Recognition of a bacterial alkene reductase by a minibinder

The binder covers a surface of a bacterial alkene reductase made largely of loops. Strands bearing methionine, tyrosine and leucine offer a nonpolar patch, a loop rich in threonine and aromatic residues mixes polar and nonpolar groups, and a helix presents an arginine. The binder has 76 residues and three helices.

Target sequence: MSEPLFEPIVSGALELNNRIVMAPMTRSRASVTGVPSDLAATYYAQRAEAGLIITEGTQPSANGQGYPRTPGMHSPEQIASWRKVTEAVHARGGRIVLQLMHTGRIAHRLNRTVDGPPVAPSAIRAAGQMYTDALGLQDHSMPRALATEEIPSVIDEYRQATINAMLAGFDGVELHGANGYLPMQFLASNSNRRTDHYGGTVQNRARLVIETLEAMADGAGSASRIGLRVSPGNTFNDIQENDPLDLYPYLAKAINPLGLAYLHVQRSGKLPQQEQTFDPIALMRTHFTGPIIATGGFDRESANELLSLGQADMIGFARPFIANPDLVRRFRTAALLAQPDPTTFYTPGPKGYTDYPDSTSSEAA

Starting binder sequence: GKLTPAEFLELLRREYAEWRADRRRRGLPEIKAESEEATDALTLAAMEEFLRRKGKYSDAEIAKFLPFLRFIFAQI

Predicted starting complex, target first:
């Protein structure tokens, strides 16, 4: 009764055994052509007790890749490899959603298999650096602004990748609209300086996200298998939002009629020189009528508190799931959590990936 | 000589492991703050202090470790 985290929930078409979500985390173990590692099935299946698994960010097209060795969902080889993952998770009774991540301007040419600059709403280089296998940290590439007539093709990449995800056996698909990637680049006023009907007003800046969700719902056969991730007020990847208290209420209201499976809200933590003037979870709860996943700095106790207050319906955990494949059991039993090793977050092979012991294998007797 | 990015990552992994072992030997608690971002900031500061105290690296070399760690933390 005081532990809502372990109660089942129906979220759109998703029938979940508990309210614990494995949040999307880049692990950089895919091949150069974006085929998931042979180890990915083991990695995700080990964590299948989670009520929902959301995969690492997966590019919907080769042009959507910005980071090294991230998986894609745009080729037959990628579909076949992801099917092994979904089959392994489903064999353990788990549910798994593919996150589609188009990084837009958060990219470097050395990490991509396509020629030419990355694309973005406007030709505005993001501050900061991108890791490359060839040369280490490099400044982000200067992006090219998408022509108005190219935007339907970008949206169609998401539609086709969603079709591919359903063919691969995923239970649903999440649009990555957070953390400064392509959809958030359209939402934010500093990265979107367009003068066409995709820029300027709140309505215009939200348009790409709304049209993409509609295309993904078409690709899945129902919006009830589609989620959206947002991070209102987050400055990560050189985002500055001038009007989040206008934009995000508009977006929430505009997507309510779509019947999405969930809205996934990433909050940022407090930093000494960063001041958040509003609570992004509360903001979206006020205006979005469907299920909410809240992610960002939760533990068992704070997760149960937020659920008990009705401020979210599910709670996402990231780094705890890296080191604790049996995180759900550890929460149930109040067991100690293993600490993840960040030096193996993005390296190849099983070390720091499939080799974290569960609590029963690390105990004598 | 110059390290490849893969060799640099392996050196970083070794230094991170030594930093964690040093904290265990000193009986220091796990670094944890209200958020992952704040925890990462404290971790970076503690690791910078460790690298400076170790005395093995120049300021220029330390300047290469810290941005890479920051990038690693920012991706999860």
């Amino acid at each position: 009764m005081s532990e809502p985290l372990f109660e089942p929930i129906v979220s759109g078409a998703l029938e979940l055994n508990n309210r614990i979500v494995m949040a999307p985390m880049t692990r950089s173990r895919a091949s150069v052509t974006g085929v998931p590692s042979d180890l990915a099935a083991t990695y995700y299946a080990q964590r299948a007790e989670a009520g929902l698994i959301i995969t690492e960010g997966t590019q919907p097209s080769a042009n959507g890749q910005g980071y090294p060795r991230t998986p894609g969902m745009h080729s037959p080889e990628q579909i076949a490899s992801w099917r092994k993952v979904t089959e392994a998770v489903h064999a353990r009774g788990g549910r798994i959603v593919l996150q589609l991540m188009h990084t837009g301007r958060i990219a470097h040419r050395l990490n991509r298999t396509v020629d030419g600059p990355p694309v973005a709403p406007s030709a505005i280089r993001a501050a900061g650096q991108m890791y490359t296998d060839a040369l280490g940290l490099q400044d982000h590439s200067m992006p090219r602004a998408l022509a108005t007539e190219e935007i339907p093709s970008v949206i169609d990449e998401y539609r086709q990748a969603t079709i591919n995800a359903m063919l691969a056996g995923f239970d649903g698909v999440e649009l990555h609209g957070a953390n400064g990637y392509l959809p958030m680049q359209f939402l934010a006023s500093n990265s979107n300086r367009r003068t066409d009907h995709y820029g300027g007003t709140v309505q215009n800046r939200a348009r790409l996200v709304i049209e993409t969700l509609e295309a993904m719902a078409d690709g899945a056969g129902s919006a009830s298998r589609i989620g959206l991730r947002v991070s209102p007020g987050n400055t990560f990847n050189d985002i500055q939002e001038n009007d989040p208290l206008d934009l995000y209420p508009y977006l929430a209201k505009a997507i309510n009629p779509l019947g999405l499976a969930y809205l996934h809200v990433q909050r940022s933590g407090k930093l000494p020189q960063q001041e958040q003037t509003f609570d992004p979870i509360a903001l979206m709860r006020t205006h979005f009528t469907g299920p909410i996943i809240a992610t960002g700095g939760f533990d068992r106790e704070s997760a149960n508190e937020l659920l008990s207050l009705g401020q979210a319906d599910m709670i996402g955990f990231a780094r705890p799931f890296i080191a604790n494949p049996d995180l759900v059991r550890r929460f149930r039993t109040a067991a100690l959590l293993a600490q993840p090793d960040p030096t193996t977050f993005y390296t190849p092979g099983p070390k720091g990936y499939t080799d974290y012991p569960d609590s029963t294998s690390s105990e004598a007797a | 000589g110059k390290l490849t990015p893969a060799e640099f990552l392996e050196l970083l992994r070794r230094e991170y492991a030594e930093w964690r072992a040093d904290r265990r030997r000193r009986g220091l608690p796990e670094i944890k703050a209200e958020s992952e971002e704040a925890t990462d900031a404290l971790t970076l500061a503690a690791m910078e202090e460790f690298l400076r105290r170790k005395g093995k690296y120049s300021d220029a070399e330390i300047a290469k470790f810290l941005p890479f760690l920051r990038f690693i933390f920012a991706q999860i």

All structures and outcomes here come from computation rather than measurement.

1. Glutamine in place of Leu12, with leucine in place of Phe71, leaves predicted binding about the same. In the binder's third helix, Phe71 lies against the target's Met130, Tyr131 and Leu137, whereas the smaller leucine reaches only Tyr131. Gln12 gives up a marginal contact with target Thr343. The contacts do not explain why these losses are tolerated. The starting design is retained.

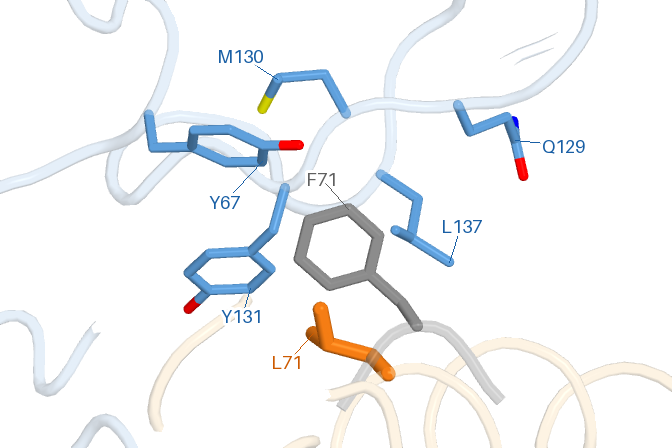
Leucine (orange) in place of binder Phe71 (gray), with target residues including Met130, Tyr131 and Leu137 in blue. Dashes in these pictures mark polar contacts in a single prediction; some don't hold up in repeat predictions, and the text doesn't count them.

2. Glutamine in place of Glu37, in the second helix, is computed to be neutral and is not kept. The glutamate rests on target Leu271, while the amide only grazes that residue and others nearby. The binder shifts, gaining a salt bridge from its Lys32 to target Asp299 but losing contacts at its Pro5 and Glu30, changes that may cancel.

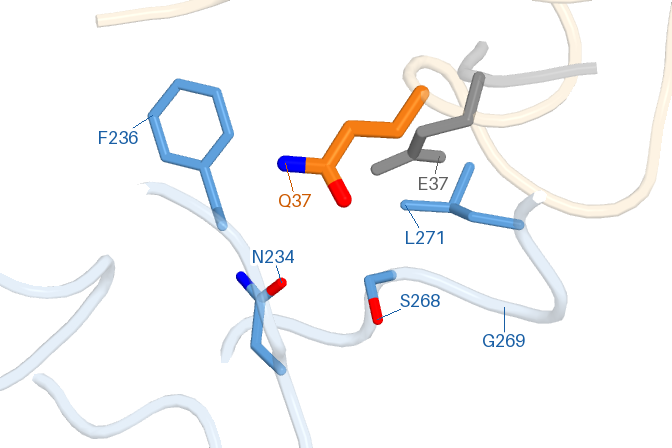
Glutamine in place of binder Glu37, near target Phe236, Ser268 and Leu271.

3. Lysine in place of Arg20 and tryptophan in place of Phe73 are predicted to impair binding greatly. Arg20 is peripheral, but Phe73 sits against target Pro342 and hydrogen-bonds through its backbone to target Arg319. The variant cannot be placed reliably, so crowding by the larger ring is only a possibility.

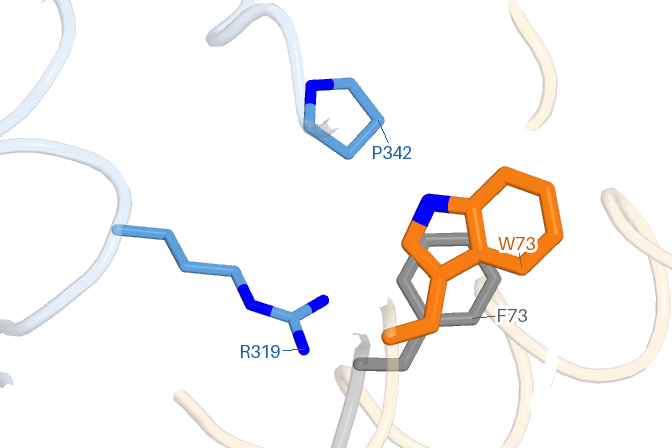
Tryptophan in place of binder Phe73, with target Arg319 and Pro342.

4. Threonine in place of Glu37, with tryptophan in place of Asp40, is computed to be unfavorable. Asp40 forms a salt bridge with target Arg319, which an uncharged indole cannot reproduce. That loss is a plausible cause, although the threonine may contribute and the variant's position on the target is uncertain.

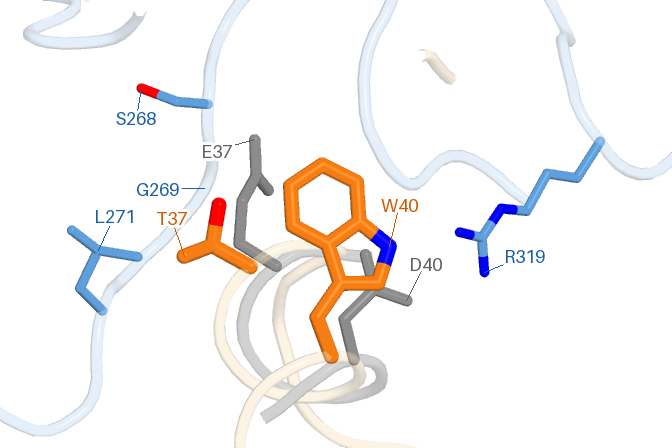
Threonine and tryptophan in place of binder Glu37 and Asp40, with target Leu271 and Arg319.

5. Glutamine in place of Arg13, in the first helix, is predicted to improve binding greatly. The arginine touches target Thr343 but holds a positive charge near target Lys351. Glutamine keeps the contact and hydrogen-bonds to the target's Thr343 backbone and Thr347. Relief of repulsion and better polar pairing probably both help. This variant becomes the best design so far.

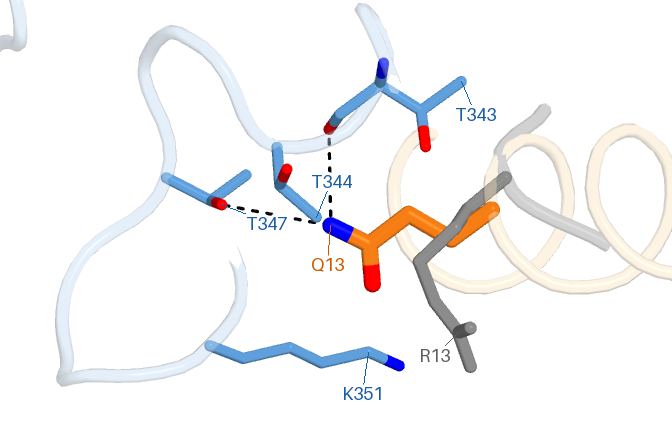
Glutamine in place of binder Arg13, with target Thr343, Thr347 and Lys351.

6. Methionine in place of Gln13 and leucine in place of Glu36 are computed to be strongly unfavorable. Methionine cannot reproduce the amide's hydrogen bonds, and leucine removes a negative charge at the fringe of target Arg319. No dependable complex emerges, and either substitution could be responsible.

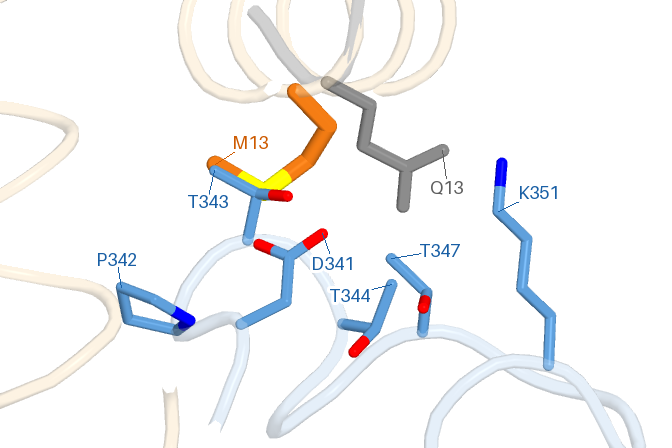
Methionine in place of binder Gln13, overlaid on the earlier design's pose, with target Thr343 and Thr347.

7. With tyrosine in place of Phe71 and glutamine in place of Ile76, predicted binding is essentially unchanged. Tyrosine keeps the ring's contacts and adds a hydrogen bond to the backbone of target Tyr131. At the binder's terminus, Gln76 trades contact with the target's Arg319 and Ile322 for hydrogen bonds to its Thr26 backbone and Tyr346. Gains may offset losses, and neither substitution is kept.

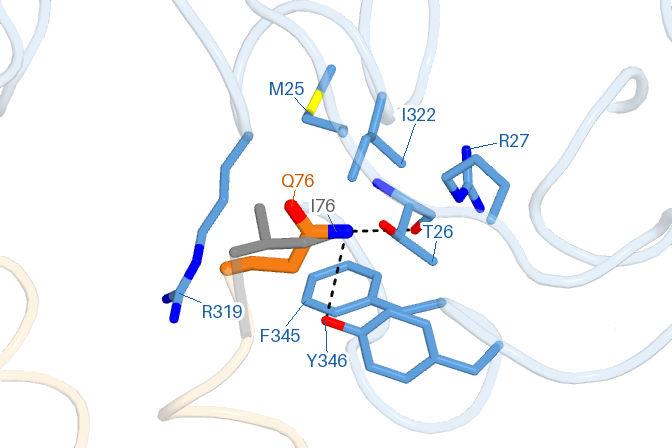
Glutamine in place of binder Ile76, with target Met25, Thr26, Phe345 and Tyr346.

8. Glutamate in place of both Leu69 and Ile76 is predicted to impair binding severely. Leu69 hardly meets the target, whereas Ile76 nestles among the target's Met25, Ile322, Phe345 and Tyr346. Burying a carboxylate there should cost more than burying a neutral amide. With paired substitutions and no trustworthy placement, however, the cause remains open.

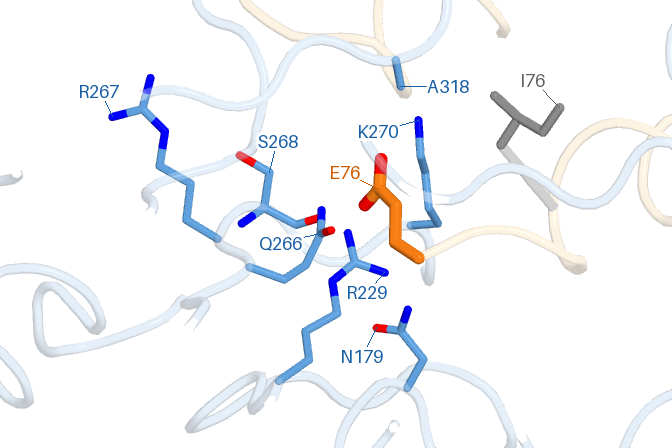
Glutamate in place of binder Ile76, overlaid on the earlier design's pose, with target Arg229, Arg267 and Lys270.

9. Glutamine in place of Phe68, together with tryptophan in place of Phe71, is computed to be favorable. Gln68 preserves contact with target Tyr131 and Leu137. Trp71 covers the same patch as phenylalanine, extends to target Tyr67 and Tyr346, and hydrogen-bonds to the backbone of target Gln129. A broad ring with a donor group seems suited here, although this step does not isolate it. Both substitutions are carried forward.

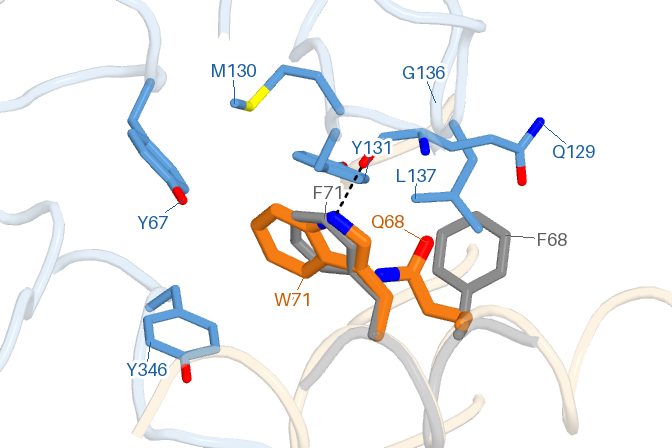
Glutamine and tryptophan in place of binder Phe68 and Phe71, with target Tyr67, Gln129, Tyr131 and Leu137.

10. Phenylalanine in place of Pro67 makes little difference to predicted binding. The proline only brushes target Leu137, while the aromatic ring lies against both that residue and target Gln129. The added contact brings no evident benefit, and proline stays.

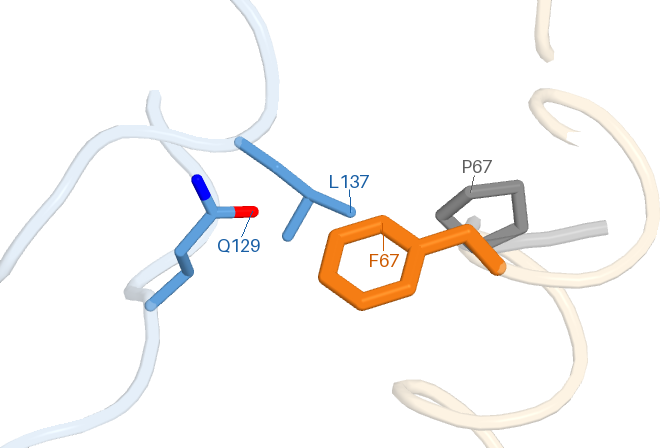
Phenylalanine in place of binder Pro67, with target Gln129 and Leu137.

11. Isoleucine in place of Gln68 and phenylalanine in place of Gln75 are predicted to impair binding. Ile68 loses touch with target Tyr131. Phe75 meets the target's Thr26, Tyr67 and Tyr346 but forfeits glutamine's hydrogen bond to Tyr67. Either loss may outweigh the new nonpolar contact.

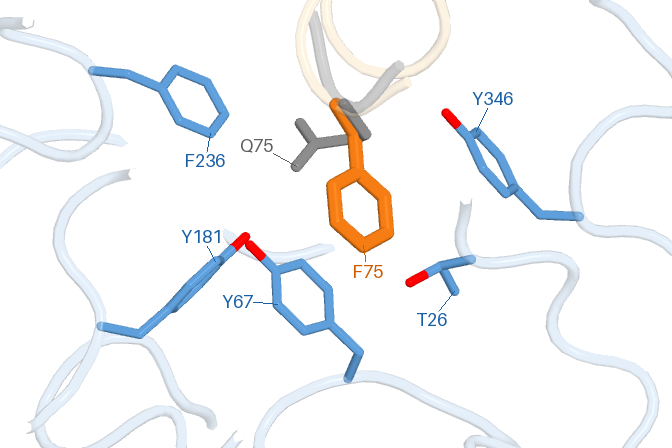
Phenylalanine in place of binder Gln75, with target Thr26, Tyr67 and Tyr346.

12. Combining threonine in place of Leu69 with isoleucine in place of Trp71 is computed to be unfavorable. Position 69 loses only a glancing contact with target Thr343. Ile71 keeps target Leu137 but surrenders tryptophan's other partners, including the backbone hydrogen bond, which seems the likelier cause.

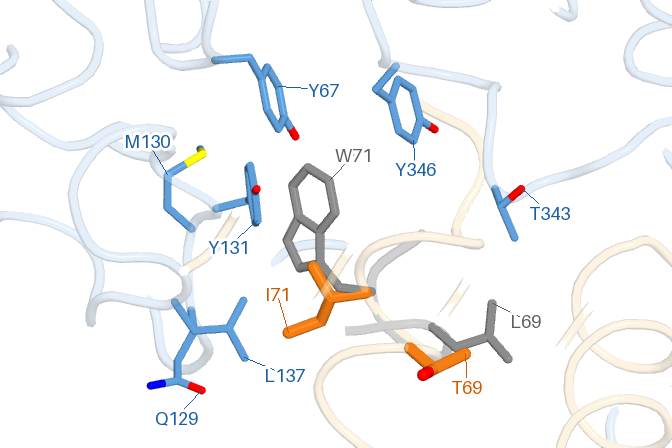
Threonine and isoleucine in place of binder Leu69 and Trp71, with target Tyr131, Leu137 and Thr343.

13. Asparagine in place of Asp40, with isoleucine in place of Phe73, is predicted to impair binding. Ile73 retains phenylalanine's contacts with target Arg319 and Pro342, while neutral Asn40 loses the salt bridge to Arg319. As in step 4, the charge appears to matter, though neither step changes it alone.

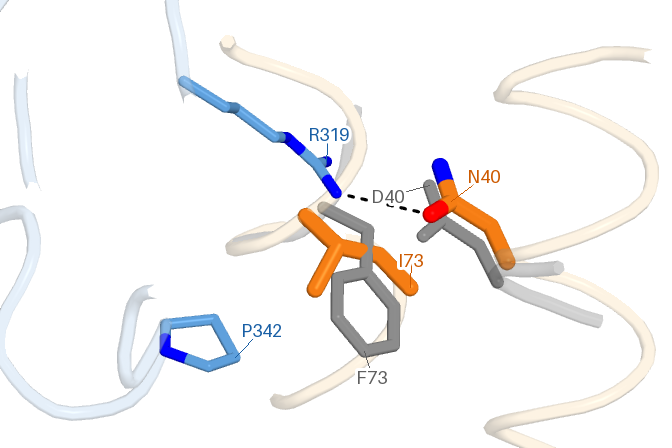
Asparagine and isoleucine in place of binder Asp40 and Phe73, with target Arg319 and Pro342.

14. Isoleucine in place of Trp71, on its own, is computed to be strongly unfavorable. Again only the contact with target Leu137 survives, suggesting that a short, branched side chain cannot span the surface the indole covers. This step isolates the value of Trp71. The contacts do not clearly explain the milder penalty alongside Thr69 in step 12.

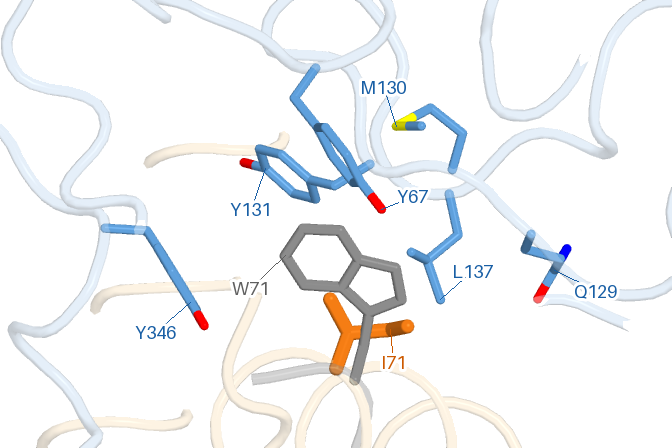
Isoleucine in place of binder Trp71, with target Tyr67, Met130, Tyr131 and Leu137.

15. Histidine in place of Leu9 and alanine in place of Pro67 are predicted to improve binding. Leu9 leans on target Tyr131, whereas His9 meets target Thr343 and hydrogen-bonds to its backbone. Ala67, like proline, only skims target Leu137, but it may suit the binder's helix better. The two contributions cannot be separated, and both substitutions are kept.

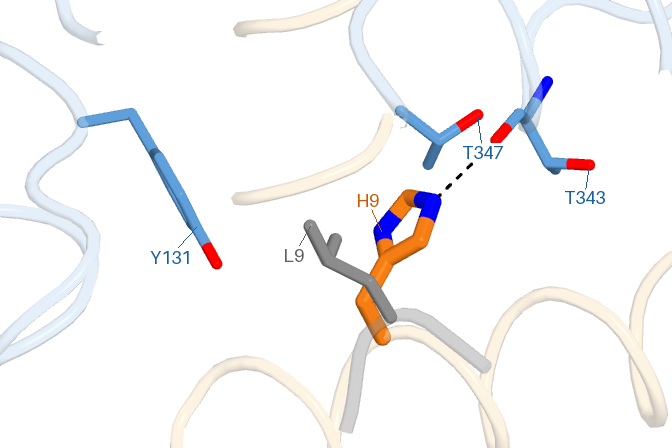
Histidine in place of binder Leu9, with target Tyr131, Thr343 and Thr347.

The best design overall is that of step 15, carrying His9, Gln13, Ala67, Gln68 and Trp71. Its interface is modelled with confidence, and it is predicted to bind far better than the start.

Final binder sequence: GKLTPAEFHELLQREYAEWRADRRRRGLPEIKAESEEATDALTLAAMEEFLRRKGKYSDAEIAKFLAQLRWIFAQI

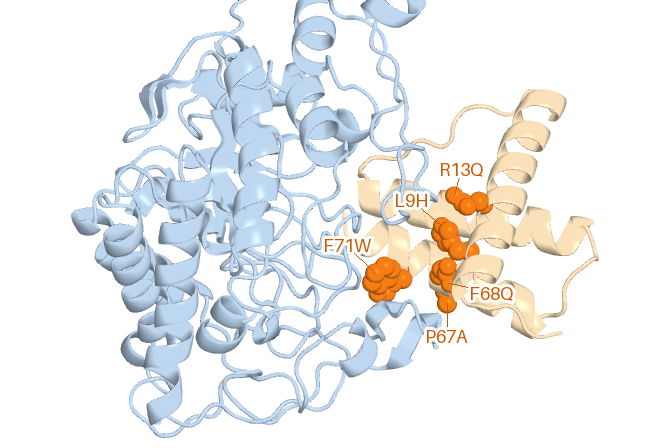
The final complex, with the target pale blue, the binder pale orange and side chains that differ from the start as orange spheres.

Against this target, the predictions most clearly favor glutamine at binder position 13, a neutral hydrogen-bonding partner for the target's Thr343 loop, and tryptophan at 71, spanning the target's strand patch and neighboring tyrosines. With less certainty, since the evidence comes from paired substitutions, they favor histidine at 9 together with alanine at 67, a carboxylate at 40 facing target Arg319, and an amide at 75 facing target Tyr67. The binder's Ile72, Phe73 and Ile76 supply nonpolar contact around target Pro342, Phe345 and Tyr346, although glutamine appears tolerable at 76.

The predictions disfavor a positive charge near target Lys351 and shrinking binder Trp71 to isoleucine. More tentatively, they argue against neutralizing binder Asp40, enlarging position 73 or charging position 76. Added bulk or contact alone does not reliably improve predicted binding.